# Mutations in a minibinder against a PemK-like, MazF-like toxin

The target is a PemK-like, MazF-like toxin of a type II toxin-antitoxin system from Alkalibacterium.

Target sequence: MHGSKMMNKTISPNDVVGLYVSYLDGTGGKRRPVLILKTYKEELSFFRLTSQYESKSSKIRKQYYPIKHWKEAGLKKPSWIDVGSVLKVNRTHLDSVTKIGALDTDDIDGLAQFIKKIDYHK

Starting binder sequence: MTNLEAIKIFQKGLKKYGKKYGPKEITVLIKIILNLQISDGVKEKSLKSWVKAFKKDPSLKTLKKIMKKLAKELDKEDDDYEDENQ

Predicted structure:
Amino acid sequence: MHGSKMMNKTISPNDVVGLYVSYLDGTGGKRRPVLILKTYKEELSFFRLTSQYESKSSKIRKQYYPIKHWKEAGLKKPSWIDVGSVLKVNRTHLDSVTKIGALDTDDIDGLAQFIKKIDYHK
Amino acid sequence: MTNLEAIKIFQKGLKKYGKKYGPKEITVLIKIILNLQISDGVKEKSLKSWVKAFKKDPSLKTLKKIMKKLAKELDKEDDDYEDENQ
Repeated sequence: MHGSKMMNKTISPNDVVGLYVSYLDGTGGKRRPVLILKTYKEELSFFRLTSQYESKSSKIRKQYYPIKHWKEAGLKKPSWIDVGSVLKVNRTHLDSVTKIGALDTDDIDGLAQFIKKIDYHK
Repeated sequence: MTNLEAIKIFQKGLKKYGKKYGPKEITVLIKIILNLQISDGVKEKSLKSWVKAFKKDPSLKTLKKIMKKLAKELDKEDDDYEDENQ
């Protein structure tokens, strides 16, 4: 190793990342995968990912895009993108952000078409 | 009540009470918001209860109680995805 190489990866649109947020007083924390939509300074905009499709109401499930190539995106389970809202966080409030992978072009295009279809039918 | 609806209520609370809050209240409220944003399986009944408690009494004690209950629900969903320790 040449000593200057860091494994700090830049987070970009269409990246799948794990966000980690601790609870209170060192009582643990939760890491969840999300799809990055936009980065600006310390602000991350994202959609949540979930593997819990069947436990949701039919109304909620209508807003879930089924990722076609979830394994290639670095996910361990079949996963959906919750397009119900764009969420935003200041990354300085997160304990860590870890790159898992990225959506491939088929899913980038499929997601865009899925969002358009929902907007027209609302 | 959905996660998004609860998130919006707590975010509005941060604006409404932020100038009167001290650092501890702000920290816990931000943690509630962040954990709801990344949560996957919080029960609708729980969300309603926590929002009602927050609207009634937005004190640090209430915020900590909400966060502890939220943490308990999130621990039920620990194997949705894990990174190995880095």

All structures and outcomes here are computed predictions, untested by experiment.

## Step 1: L34S

Mutating L to S at position 34, in the binder's second helix, leaves the modelled interface about as good as before. The leucine lies against target V21, V89, H93 and L94, while serine reaches only V21. The contacts do not explain why this loss costs so little, and the parent sequence stays.

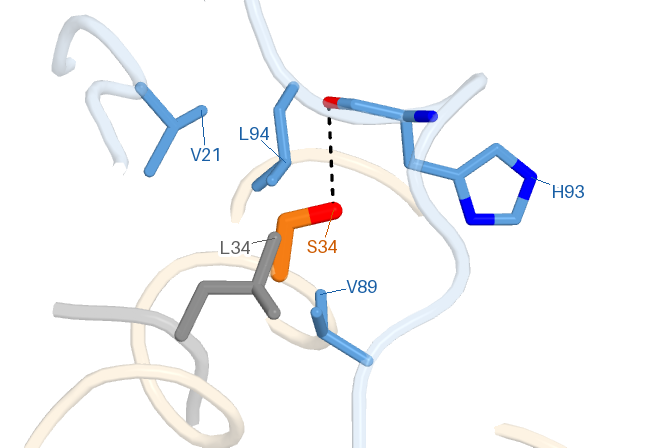
L34S beside target V21, V89, H93 and L94, with the old side chain gray, the new one orange and target residues blue. Only one of the repeated predictions is pictured each time, with dashes for its possible hydrogen bonds; only those that persist from model to model count as bonds in the text.

## Step 2: D78I

D to I at position 78, in the binder's acidic tail, performs like the parent sequence in silico and is not kept. A salt bridge to target K30 gives way to a glancing contact with Q52, suggesting that this charge pair is dispensable.

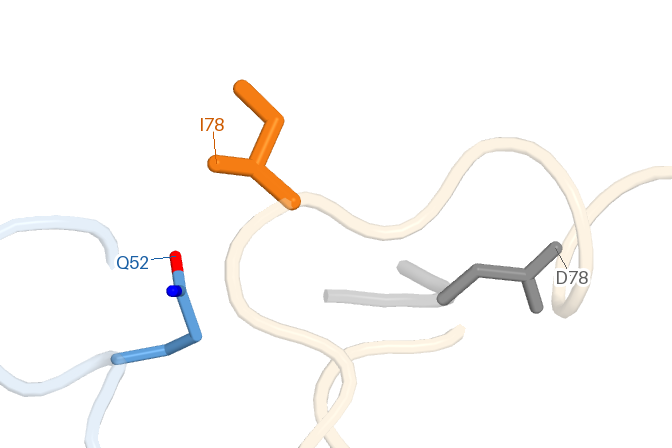
D78I near target Q52, with the old binder superimposed on the new pose.

## Step 3: L34K

With L to K at position 34, the modelled interaction gets much weaker. Lysine still meets target V21 and H93 but loses V89 and L94, and binder I30 lets go of H93. Since serine is tolerated, the likely problem is a long, charged side chain on a largely hydrophobic patch. Leucine stays.

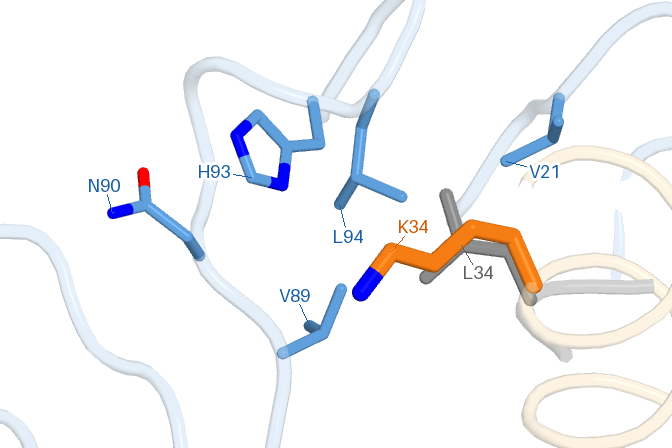
L34K with target V21, V89, N90, H93 and L94.

## Step 4: E77R and D83E

Changing E to R at position 77 and D to E at position 83 makes no appreciable difference in silico. Binder residue 77 loses a backbone hydrogen bond to target K30 and brings a positive charge near R32, while residue 83 loses its salt bridge to R31. New contacts from binder Y81 to target T50 and S51 may compensate. Neither mutation is kept.

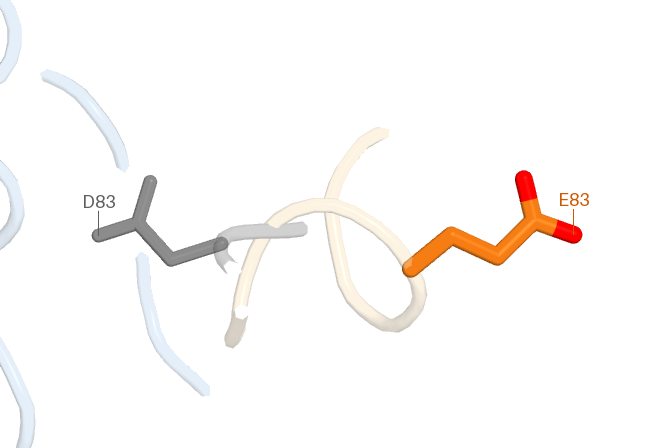
D83E, with the old binder overlaid on the new pose and no target residue close enough to draw.

## Step 5: D79Q and E82K

D to Q at position 79 and E to K at position 82 together match the parent sequence in silico and are dropped. Binder residue 79 trades a backbone hydrogen bond to target K77 for a hydrogen bond to Y23 and contact with K30. Residue 82, already marginal, has no lasting partner. The pose shifts, with gains and losses elsewhere that may cancel.

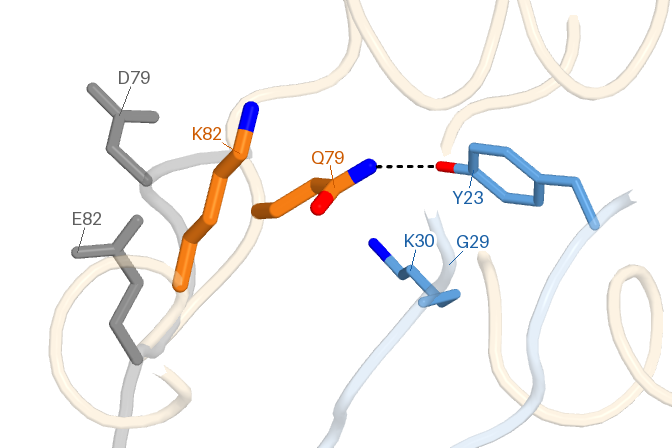
D79Q and E82K with target Y23, G29 and K30, the old binder overlaid on the new pose.

## Step 6: N3Q

The modelled interface improves with N to Q at position 3, in the binder's first helix. Asparagine has no stable target contact, and the longer glutamine only grazes R48. The benefit may be indirect: the backbones of binder L36 and Q37 now hydrogen-bond to target R48, although binder D40 loses its salt bridge there. This becomes the parent sequence.

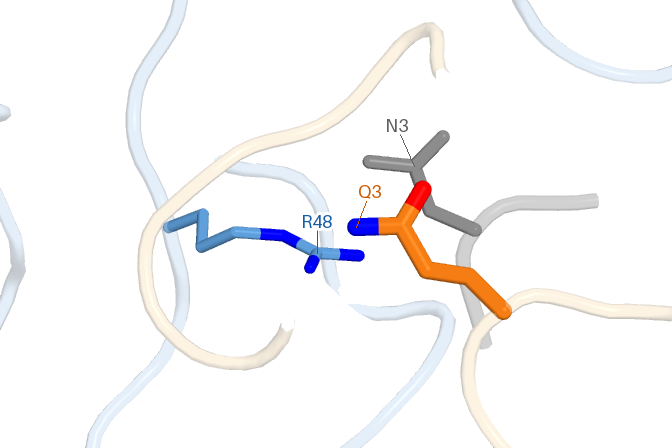
N3Q near target R48.

## Step 7: I38L and E77W

Combining I to L at position 38 with E to W at position 77 leaves the modelled interaction essentially unchanged. At the end of the binder's second helix, leucine keeps target L19 and R32 and exchanges V21 for F46, a similar hydrophobic contact. Tryptophan forfeits the glutamate's salt bridge to target R32 and merely brushes Q52. The pair is not carried forward.

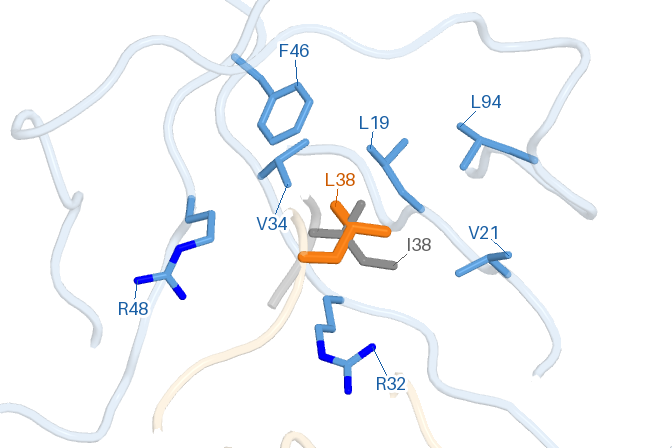
I38L among target L19, V21, R32, V34, F46, R48 and L94.

## Step 8: S39E

S to E at position 39, just after the binder's second helix, underperforms the parent sequence by a wide margin in silico. Glutamate keeps the serine's backbone hydrogen bond to target R48 and adds a salt bridge to R32, so the contacts alone do not explain the drop. Serine is retained.

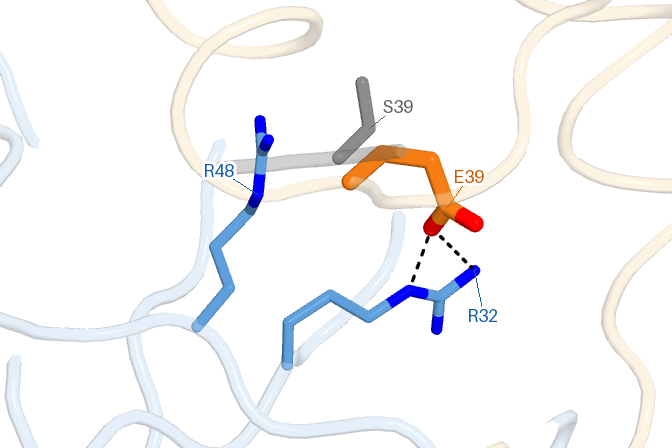
S39E with target R32 and R48.

## Step 9: S39D

With S to D at position 39, the modelled interface deteriorates sharply and the mutation is discarded. Aspartate keeps the backbone bond to target R48 and forms salt bridges with K30 and R32, while binder D80 loses its bridge to target K77. Both acids fare badly here, perhaps because stripping water from a carboxylate costs more than its new partners repay.

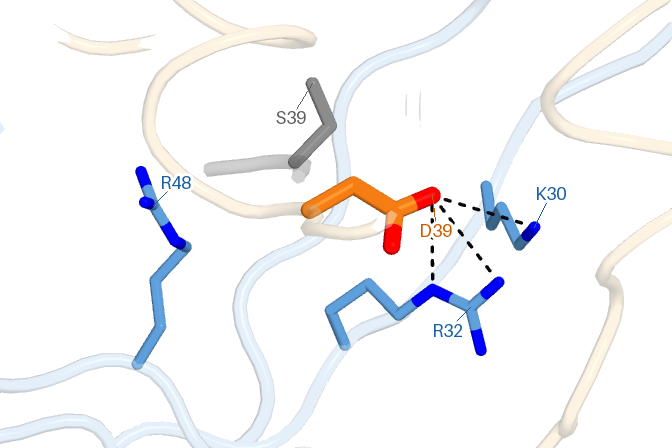
S39D with target K30, R32 and R48.

## Step 10: N35L

N to L at position 35, in the binder's second helix, makes the modelled interaction stronger. Both residues rest against target V21 and Y23, but leucine gives up a hydrogen bond to the S22 backbone. A nonpolar side chain probably suits these valine and aromatic surfaces better. New salt bridges, from binder K31 to target D95 and binder D79 to target K30, may also help. L35 joins the parent sequence.

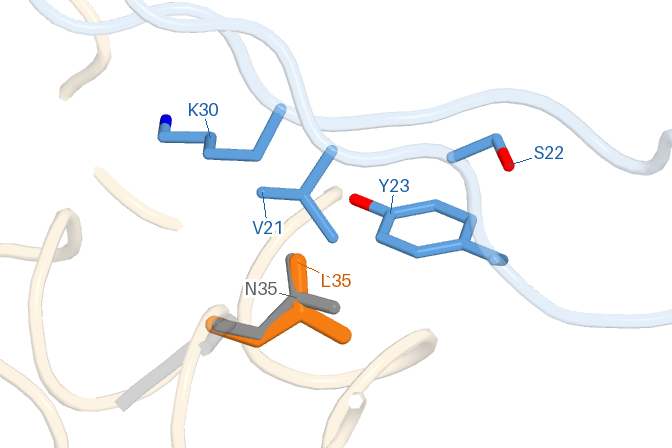
N35L with target V21, S22, Y23 and K30.

## Step 11: D40M and D78E

D to M at position 40, together with D to E at position 78, outperforms the parent sequence in silico. In the loop after the binder's second helix, residue 40 exchanges a salt bridge to target K56 for packing against R32, R48, T50, Y64 and D82. Flexible methionine plausibly fits the aromatic ring and the arginines' nonpolar stems. Binder residue 78 goes from skimming target Q52 to bonding it through its backbone. Both mutations are carried forward, and their contributions cannot be separated.

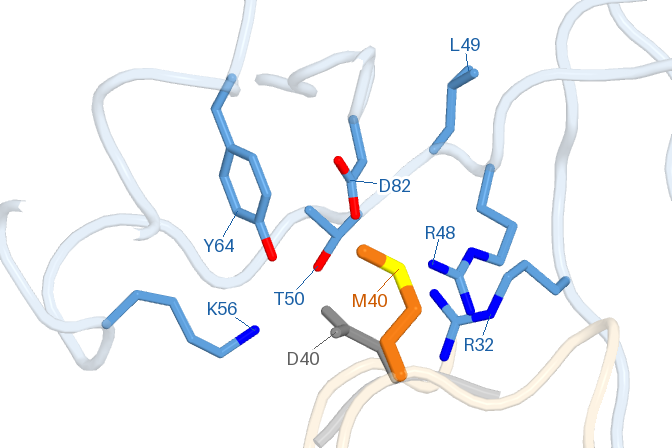
D40M among target R32, R48, L49, T50, K56, Y64 and D82.

## Step 12: D79A

The modelled interface holds steady with D to A at position 79, so the parent sequence stands. This tail aspartate now pairs with target R32, hydrogen-bonds to T50 and touches Q52, whereas alanine only skims Q52 and K77. New hydrogen bonds from binder D80 to target S51 may offset the loss.

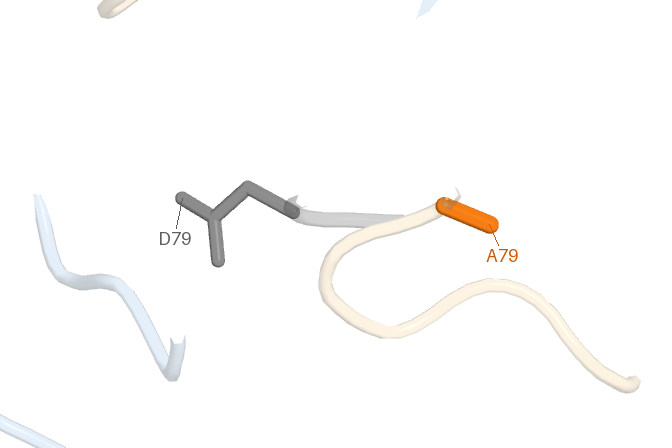
D79A, with the old binder superimposed on the new pose and no target residue near enough to show.

## Step 13: A71L

A to L at position 71, in the binder's fourth helix, underperforms in silico and is dropped. Either residue contacts target Y23, but with leucine, binder M67 and L74 both lose that ring, and binder L34 loses target L94. The extra bulk probably keeps the helix from settling around Y23.

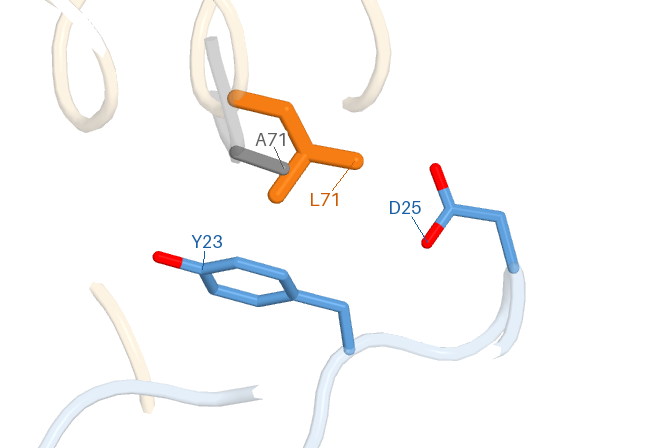
A71L with target Y23 and D25.

## Step 14: E84I

E to I at position 84 has no real effect on the modelled interaction and is not adopted. Glutamate lies against target R31, while isoleucine finds no consistent partner, suggesting that the end of the tail contributes little.

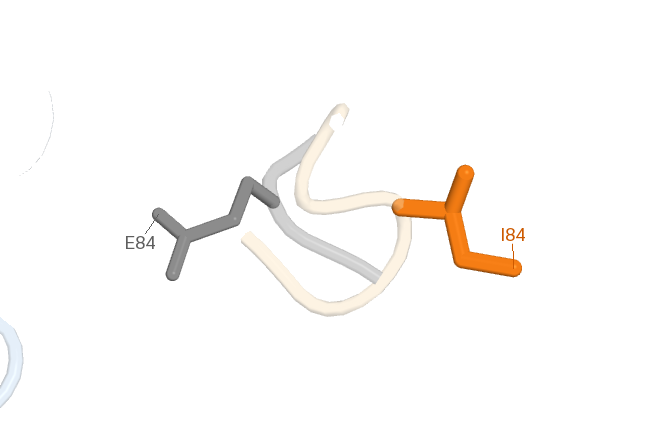
E84I, with the old binder overlaid on the new pose and no target residue within drawing range.

## Step 15: D79E and D83Y

With D to E at position 79 and D to Y at position 83, the design stays level with the parent sequence in silico. Binder residue 79 loses its bonds to target R32 and T50 and just reaches Q52. Residue 83, previously unengaged, lays its new ring against target I100. The tail again seems to swap contacts freely, and neither mutation is kept.

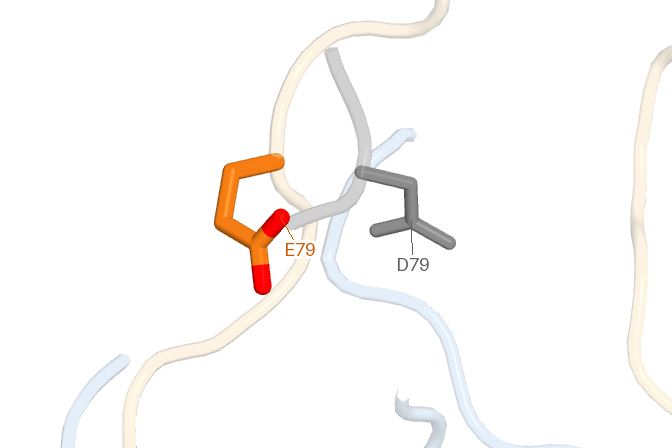
D79E, with the old binder superimposed on the new pose and no target residue close enough to show.

## Step 16: Q37W and A71K

The modelled interface deteriorates greatly with Q to W at position 37 and A to K at position 71. In the binder's second helix, tryptophan touches target K88 and V89 but loses the glutamine's contact with L87 and hydrogen bond to the K88 backbone. Lysine keeps target Y23 and adds bonds to D25 and T27, yet binder M67 again loses Y23, consistent with crowding. Either mutation could be responsible, and both are discarded.

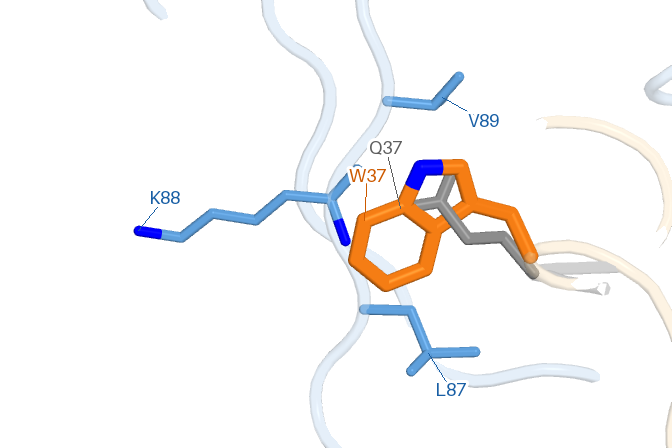
Q37W with target L87, K88 and V89.

## Step 17: L34A and E78D

L to A at position 34 with E to D at position 78 leaves the modelled interaction much the same, and the parent sequence remains. Like serine, alanine keeps target V21 but gives up V89, H93 and L94. Aspartate preserves the backbone bond to target Q52. This hints that methionine matters more in step 11, though no variant isolates it.

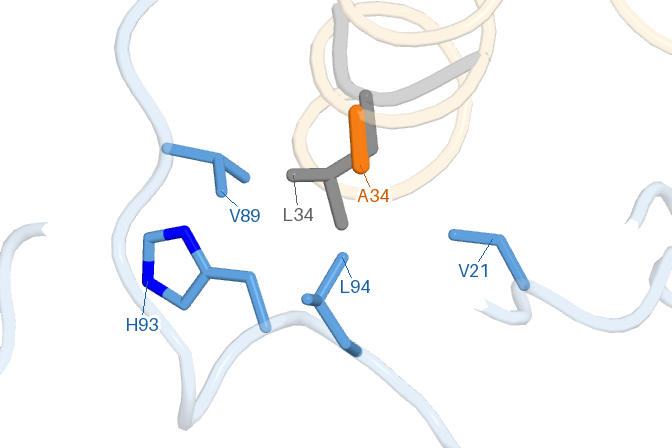
L34A with target V21, V89, H93 and L94.

## The resulting design

The best design comes from step 11 and carries N3Q, N35L, D40M and D78E. It far outperforms the starting binder in silico, and its interface is predicted with confidence.

Final binder sequence: MTQLEAIKIFQKGLKKYGKKYGPKEITVLIKIILLLQISMGVKEKSLKSWVKAFKKDPSLKTLKKIMKKLAKELDKEEDDYEDENQ

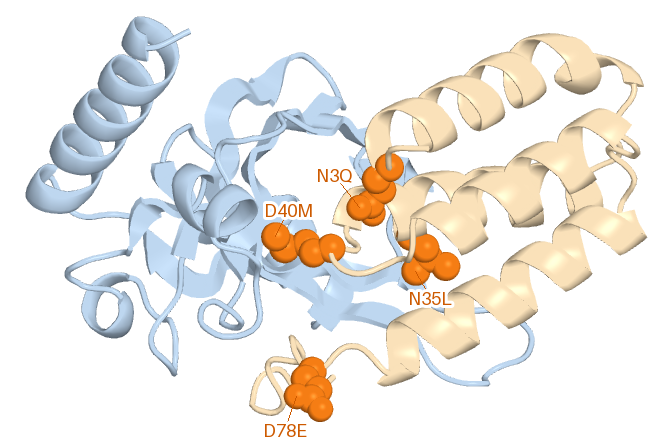
The whole final complex, with the target pale blue, the binder pale orange and side chains that differ from the start as orange spheres.

## What this target wants from a binder

The predictions favor nonpolar packing from the binder's second helix, with L35 against target V21 and Y23 and a branched hydrophobe at position 38 against L19. Binder K31 and Q37 add hydrogen bonds to target S22 and K88. Position 34 accepts leucine or a small residue, but lysine is best avoided.

In the following loop, the models prefer serine to either acid at position 39, whose backbone bonds to target R48. Methionine at position 40 appears to suit the surface around target R48 and Y64, with the caveat that it arrives alongside D78E. Binder position 71 is best kept small, letting M67 and L74 reach target Y23. Glutamine is favored over asparagine at position 3, probably indirectly.

The acidic tail tolerates many mutations, and no single salt bridge tested there looks essential. Despite the target's many basic residues, the predictions favor a close nonpolar fit over added charge pairs.